# An antibody Fv against 2-isopropylmalate synthase

The target was 2-isopropylmalate synthase from Euryarchaeota, possibly a single domain of it: MDAVINAIRRAVSACAEDVILEEYHVDAVTGGTDALVEVRVKLSKEGKSITASGARTDIIMASVEAVMNGLNRLIREE

The starting Fv, numbered sequentially along each chain, was: VH: EVQLLQSGAELVRPGALVKLSCKASGFTFTKLYFHWVKQRPEQGLEWFGWIRPSKGRTIYDPKFQGKASITADTSSNTAYLQLSSLTSEDTAVYYCAGSRVTERHLAYWGQGTSVTVSS VL: DVLMTQTPLSLPVSLGDQASISCRSSQSYVDLFGNFVLEWYLQKPGQSPKLLIYKASNRFSGVPDRFSGSGSGTDFTLKISRVEAEDLGVYYCFQNPHSSSTFGGGTKLEIK

In silico complex, binder last:
Amino acid sequence: MDAVINAIRRAVSACAEDVILEEYHVDAVTGGTDALVEVRVKLSKEGKSITASGARTDIIMASVEAVMNGLNRLIREE
Amino acid sequence: EVQLLQSGAELVRPGALVKLSCKASGFTFTKLYFHWVKQRPEQGLEWFGWIRPSKGRTIYDPKFQGKASITADTSSNTAYLQLSSLTSEDTAVYYCAGSRVTERHLAYWGQGTSVTVSS
Amino acid sequence: DVLMTQTPLSLPVSLGDQASISCRSSQSYVDLFGNFVLEWYLQKPGQSPKLLIYKASNRFSGVPDRFSGSGSGTDFTLKISRVEAEDLGVYYCFQNPHSSSTFGGGTKLEIK
């Protein structure tokens, strides 16, 4: 279990190396009884930039989603 | 141990073109970034840009676009800086500096190449 | 354009004194782990620059522990707890996001 968790942390860390967080924006999104938080990020690596977003009821979860979406797009364009 | 060896001093006329070299050894050439830095006499450091040889990707400081061309040759493990349309303002020492592609910081520095532009 | 301002321009000290050099940037750059991409370099007379500090506070291999970096956002400081003769030279801060990397103007550390 610990070895698997540590490998996941190292893999995410390796993907995130040399990535700059240029912009971080948080907006409340109103809808029904559960408010959503939208996070938009601008990530850059080696002079290339990408914008991505996430939306969850929790700002931490929305932030993680936005960052992971951005990382996936940066890696794909490599 | 990574070593960066730069080409020798240049004495050139205004309007000429010069190509400076930076040969790397002690590490895989394509796993390094190569940065170029200018230092005019008794002045500070100015960053020009960098190249990642594995992809040929370059970034320039806008002030030096059109003046400087950064290239690399993986077959000779050498990075290059070409300066065109030389003027007295180009008289300086030019450093190459390197970092591993997994890092940002410039851990490795060449000895510098002196370029003198005289009329 | 990113502007990097170092103060003081010249810092006369006696051997054994503490020295403090300030660097201010017009723009903040941070990685995904909260590290600032700010570096400190020392250039001794007639030599190439040498890396001292990266990520604002991490000492590079072989750098004595009397050197320390601190700061956040746009304001950074390099401290030397007890200045030795080998520490004399010009100190540069460098913000290195790889898209618009910029050196500060330099601070000359010299004996009074």

All structures and effects described here were computed, and none was checked by experiment.

## The E46 loop

The first variant combined heavy-chain R52V and R57K. Both CDR-H2 arginines had packed against target E46 and formed salt bridges with it, and R57 also lay against the like-charged target K48. Predicted affinity fell. V52 still touched E46, but K57 shifted to target G47, and the salt bridges disappeared along with a hydrogen bond from heavy-chain Y33. The glutamate probably needed polar partners, so the starting design remained the parent.

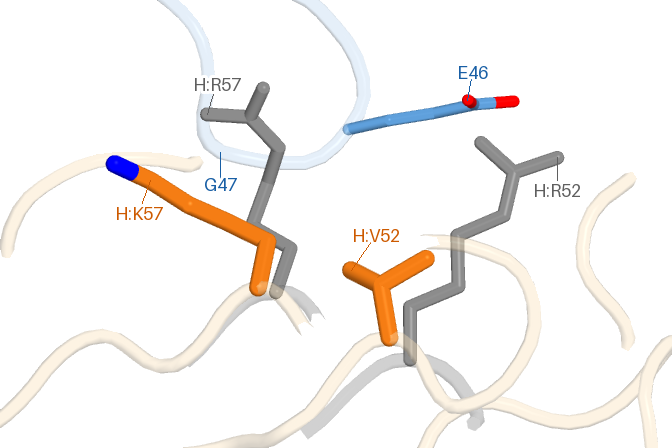
Heavy-chain R52V and R57K by target E46 and G47, with the old binder overlaid on the new pose, old side chains gray, new ones orange and target residues blue. These views use one predicted model apiece and draw its polar contacts as dashes; some don't hold up in repeat predictions, and the text doesn't count them.

## The D18–L21 stretch and its flanks

Heavy-chain R104K came next, with light-chain V30P and L32F. R104 had engaged target D18 through charge and backbone and rested on I20. V30 and L32 had paired with the backbone of target L21 and V19, and the leucine nestled among A16, V19, V67 and L71. Predicted affinity fell sharply, and the complex could not be modelled reliably. Proline lacks an amide hydrogen and may have disrupted the pairing, although the other substitutions could have contributed.

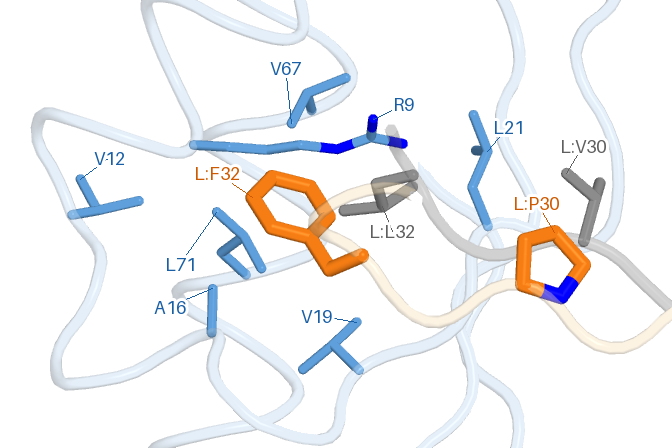
Light-chain L32F and V30P with target A16, V19, L21, V67 and L71.

Light-chain V30G, D31P and G34L all lay in CDR-L1. Beside the backbone bond of V30, D31 had only grazed target V19, I20 and L21, and G34 had no consistent contact. The predicted effect was strongly negative, with no trustworthy pose. Moving glycine and proline around plausibly reshaped the loop.

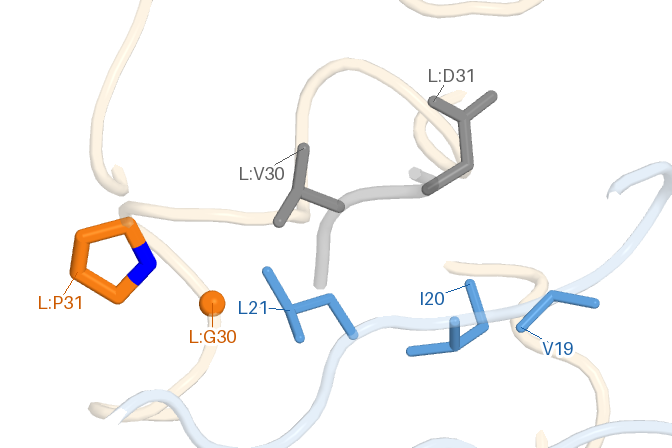
Light-chain D31P and V30G, overlaid on the parent's pose, near target V19, I20 and L21.

Heavy-chain K55Y and R104K were then joined with light-chain V30L. K55 had formed a salt bridge with target E78, while R104 held D18 and V30 paired with L21. This was expected to be a much weaker binder, and its placement was uncertain. Tyrosine could not keep the salt bridge, but with several sites disturbed the cause remained open.

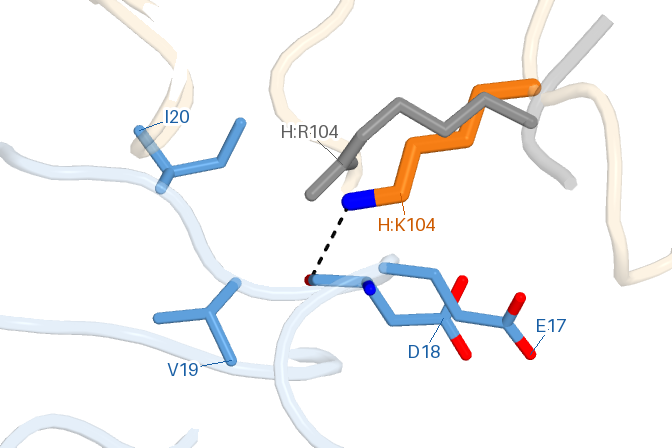
Heavy-chain R104K beside target E17, D18, V19 and I20.

Another variant carried heavy-chain Y33N and K55R with light-chain Y29N. Y33 had packed on target E46 and hydrogen-bonded to it, K55 had paired with E78, and Y29 had brushed I20. Predicted affinity dropped, and no dependable pose emerged. Asparagine at heavy-chain 33 may have been too short to reach E46.

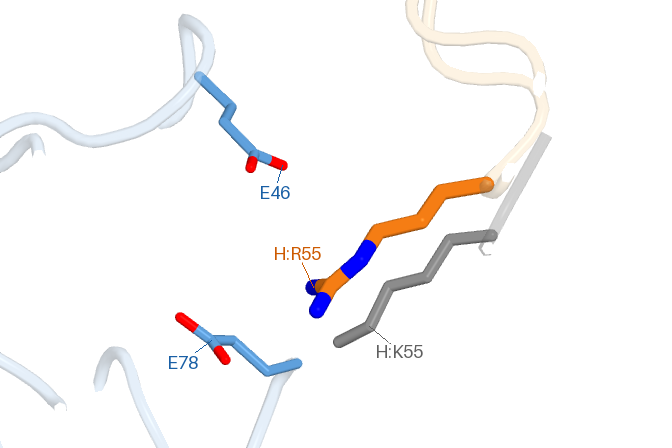
Heavy-chain K55R with target E46 and E78.

Light-chain V30D, D31N and F33Y altered the backbone partner of target L21, its lightly engaged neighbour, and a phenylalanine that lay on target S13 and A16. The result was a large fall in predicted affinity, without a credible model of the complex. Added polarity may have been costly against this largely nonpolar surface.

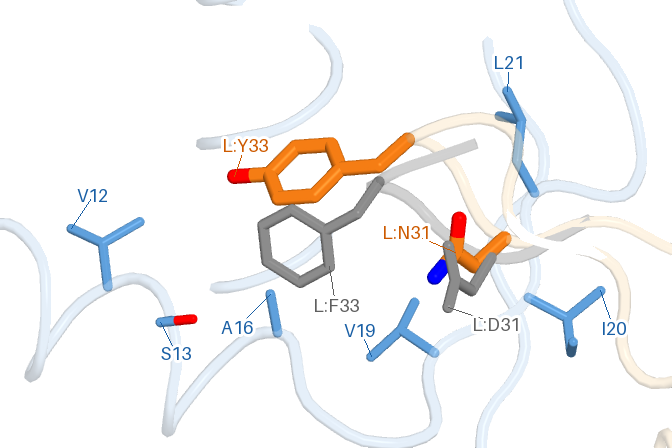
Light-chain F33Y and D31N, overlaid on the parent's pose, near target S13, A16, V19 and I20.

## The acidic patch and its borders

Heavy-chain R52G, R57E and R104W replaced the arginines that had formed salt bridges with target E46 and D18. The predicted effect was heavily negative, and the model settled on no clear pose. Stripping so much positive charge while adding a carboxylate near E46 probably spoiled the electrostatic match.

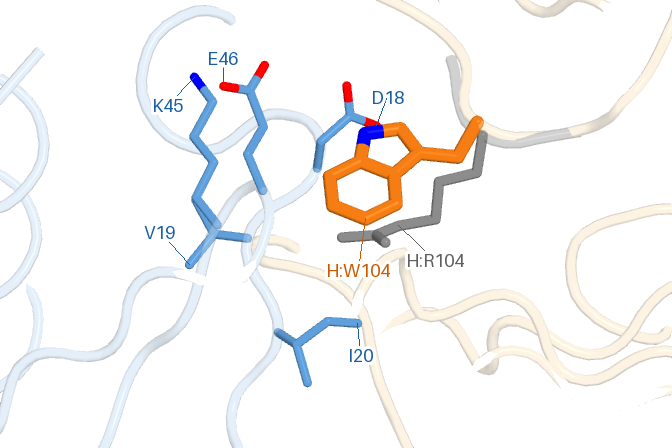
Heavy-chain R104W, overlaid on the parent's pose, near target D18, I20, K45 and E46.

Heavy-chain Y33R, T102V and E103K followed. Y33 had hydrogen-bonded to target E46, T102 had skimmed E17, and E103 had no steady partner. Predicted affinity rose, and this variant became the parent. R33 formed salt bridges with both D18 and E46, while V102 and K103 touched E17 only lightly. Light-chain K55 gained a salt bridge to E17 and heavy-chain R104 a bond to its backbone, although R104 left I20 and heavy-chain R57 lost its salt bridge. A more positive surface probably suited these acids, but no substitution was tested alone.

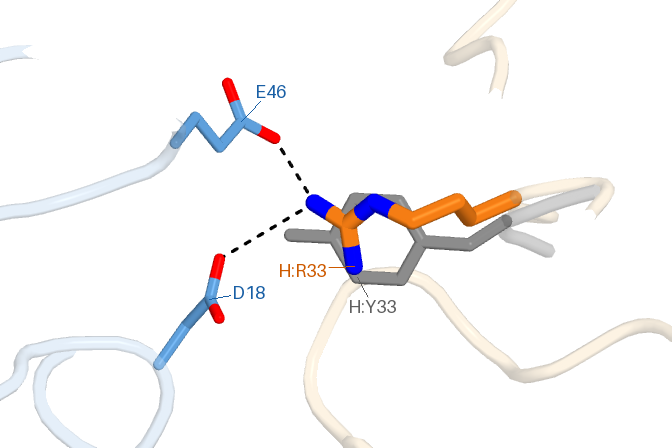
Heavy-chain Y33R with target D18 and E46.

On this parent, heavy-chain I59H was combined with light-chain D31V and G34W. All had been marginal contacts: I59 with target E46, D31 with E17 and V19 through L21, and G34 with I5. Predicted affinity fell steeply, leaving the pose unresolved. Such faint contacts did not explain the loss, though D31 and G34 may have maintained the shape of CDR-L1.

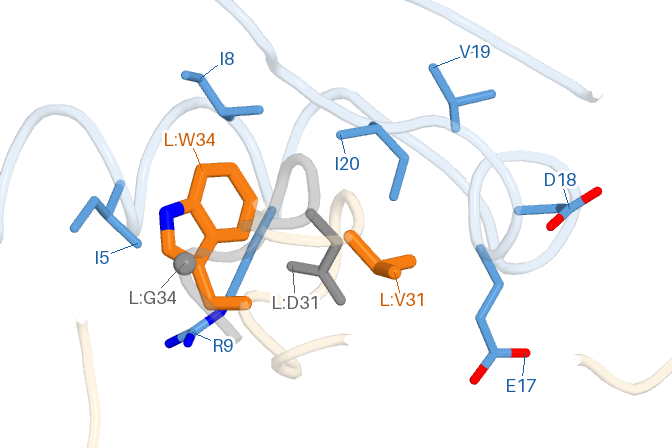
Light-chain D31V and G34W near target I5, E17, V19 and I20.

Heavy-chain R33K and light-chain P97W changed the arginine spanning target D18 and E46 and a CDR-L3 proline resting on I20. The variant was expected to bind far more weakly and could not be placed with confidence. Since lysine preserved the charge, the bulky tryptophan was the likelier culprit, perhaps crowding I20 or bending the loop.

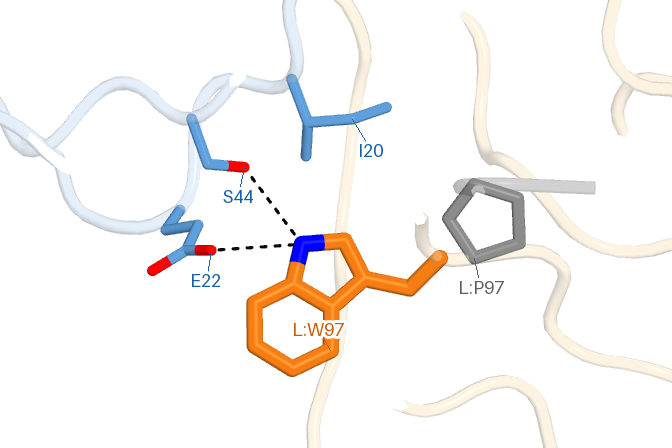
Light-chain P97W with target I20, E22 and S44.

## CDR-H3 and CDR-L3 around D18 and I20

Heavy-chain V102N and R104L came together. V102 had scarcely reached target E17, whereas R104 had packed on D18 and bonded to the backbone of E17 and D18. The predicted effect was positive, and both substitutions were carried forward. N102 packed on target C15 and hydrogen-bonded to K45 and, through its backbone, to D18. L104 kept the packing on D18. Heavy-chain R33 and K103 settled against E46 and E17, respectively, while light-chain H98 lost a bond to D18. The small polar asparagine seemed to make better use of its site than valine had.

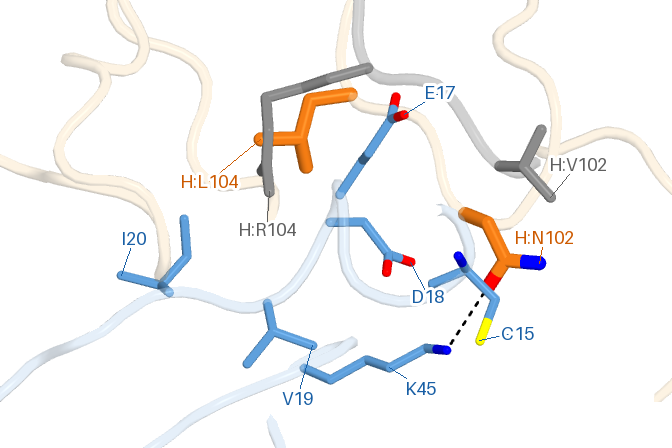
Heavy-chain R104L and V102N with target C15, E17, D18 and K45.

The next variant paired heavy-chain R33K and L104R with light-chain S99F. R33 had bridged target D18 and E46 while sitting near the like-charged K45, L104 had lain on D18, and S99 had no stable contact. Predicted affinity was essentially unchanged, so the parent stayed. K33 bridged only to E46, R104 regained the D18 backbone and I20, and F99 grazed the target around I20 and G47. Barring offsetting effects, lysine was adequate at 33 and either side chain served at 104, which pointed to N102 as the source of the previous gain.

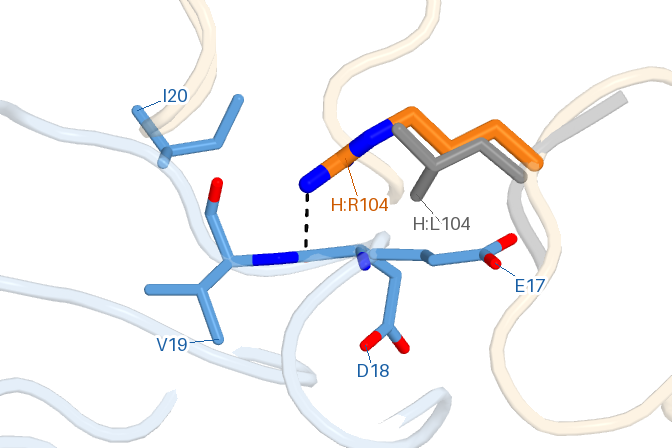
Heavy-chain L104R beside target E17, D18, V19 and I20.

Light-chain V30M and S99F replaced the backbone partner of target L21 and the unengaged serine. The predicted effect was neutral, and neither was kept. M30 preserved the backbone bond, and F99 packed on target I20 and E22, but light-chain L32 lost its bond to V19 and heavy-chain K103 its packing on E17. Gains and losses may have cancelled. Position 30 apparently tolerated another side chain as long as the pairing survived.

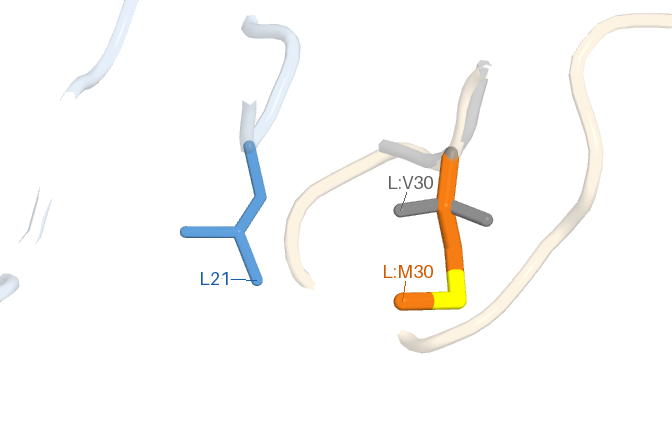
Light-chain V30M with target L21.

## The E46–G47 loop and the rim

Heavy-chain R33K and R52H were tried with light-chain H98G. R33 still spanned target D18 and E46 near K45, R52 formed salt bridges with E46 and E78, and H98 had no lasting contact. This variant was expected to be a stronger binder and became the parent. K33 and heavy-chain K55 formed salt bridges with E46, H52 packed on it and hydrogen-bonded to it, and G98 paired with the backbone of target G47. CDR-L1 gave up some contacts with E17, V19 and I20. Glycine may have let CDR-L3 approach more closely while histidine kept E46 satisfied, but their contributions were not separated.

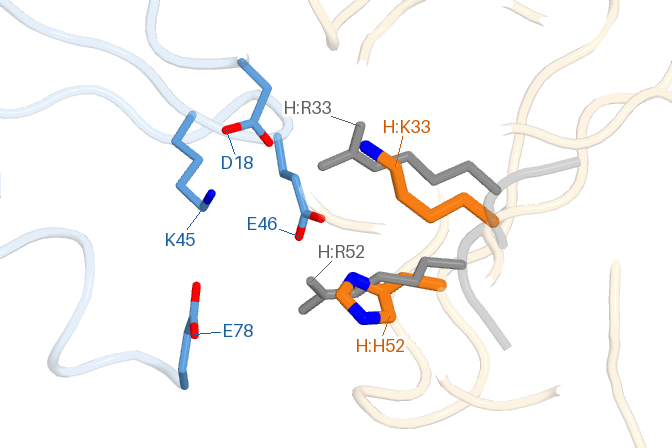
Heavy-chain R33K and R52H with target D18, K45, E46 and E78.

Heavy-chain N102K was combined with light-chain L32K and P97Y. N102 had contacted target C15 and K45, L32 had sat among V19, V67 and L71, and P97 had rested on I20. Predicted affinity fell a long way, and no reliable pose remained. Each was suspect: one lysine faced K45, another faced a hydrophobic patch, and an aromatic ring again displaced the proline.

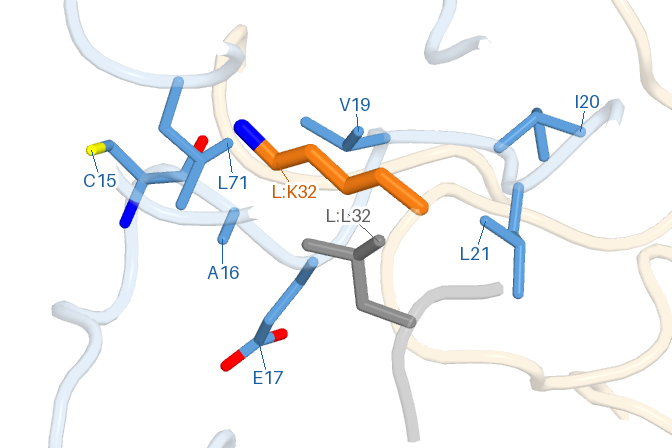
Light-chain L32K, overlaid on the parent's pose, near target A16, V19, L21 and L71.

Light-chain K55Q and S99D changed a lysine bonded to the backbone of target E17 and a serine just touching G47. The predicted effect was strongly negative, with the pose in doubt. Both made the binder more negative, probably a poor match for this acidic face.

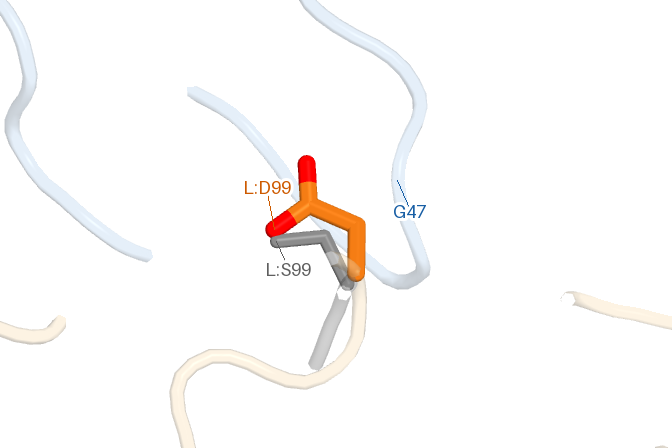
Light-chain S99D, overlaid on the parent's pose, near target G47.

## The whole interface

The best design carried heavy-chain Y33K, R52H, T102N, E103K and R104L with light-chain H98G. Its predicted affinity was far above that of the start, and its interface was modelled with confidence.

Its sequence was: VH: EVQLLQSGAELVRPGALVKLSCKASGFTFTKLKFHWVKQRPEQGLEWFGWIHPSKGRTIYDPKFQGKASITADTSSNTAYLQLSSLTSEDTAVYYCAGSRVNKLHLAYWGQGTSVTVSS VL: DVLMTQTPLSLPVSLGDQASISCRSSQSYVDLFGNFVLEWYLQKPGQSPKLLIYKASNRFSGVPDRFSGSGSGTDFTLKISRVEAEDLGVYYCFQNPGSSSTFGGGTKLEIK

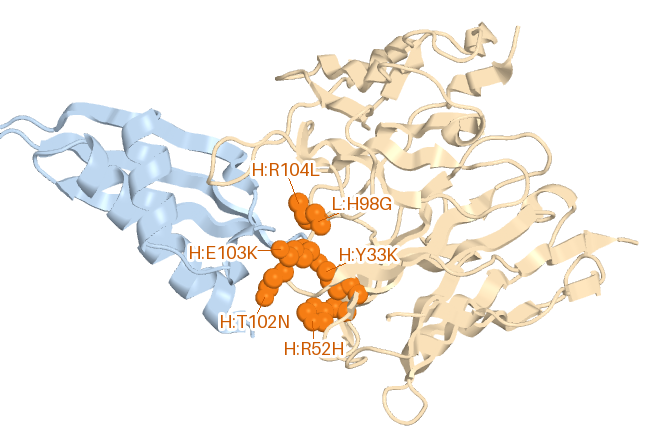
The final complex, with the target pale blue, the binder pale orange and side chains that differ from the start as orange spheres.

The predictions favored positive charge and hydrogen-bond donors around the target's acids. E46 was served by lysine or arginine at heavy-chain 33, histidine at 52, and K55 and R57, with W50 packing against it. E17 was met by heavy-chain K103 and light-chain K55. Heavy-chain 102 suited a small polar residue between target C15 and K45, and 104 accepted leucine or arginine against D18.

On the light chain, the predictions favored shape and nonpolar packing: the backbone of residue 30 paired with target L21, L32 among V19, V67 and L71, F33 on the helix at R9, V12 and A16, P97 on I20, and G98 against G47. They disfavored added acids, charge in the hydrophobic patch, aromatics at light-chain 97, and replacement of light-chain D31 or G34, although each of these warnings came from variants with several substitutions.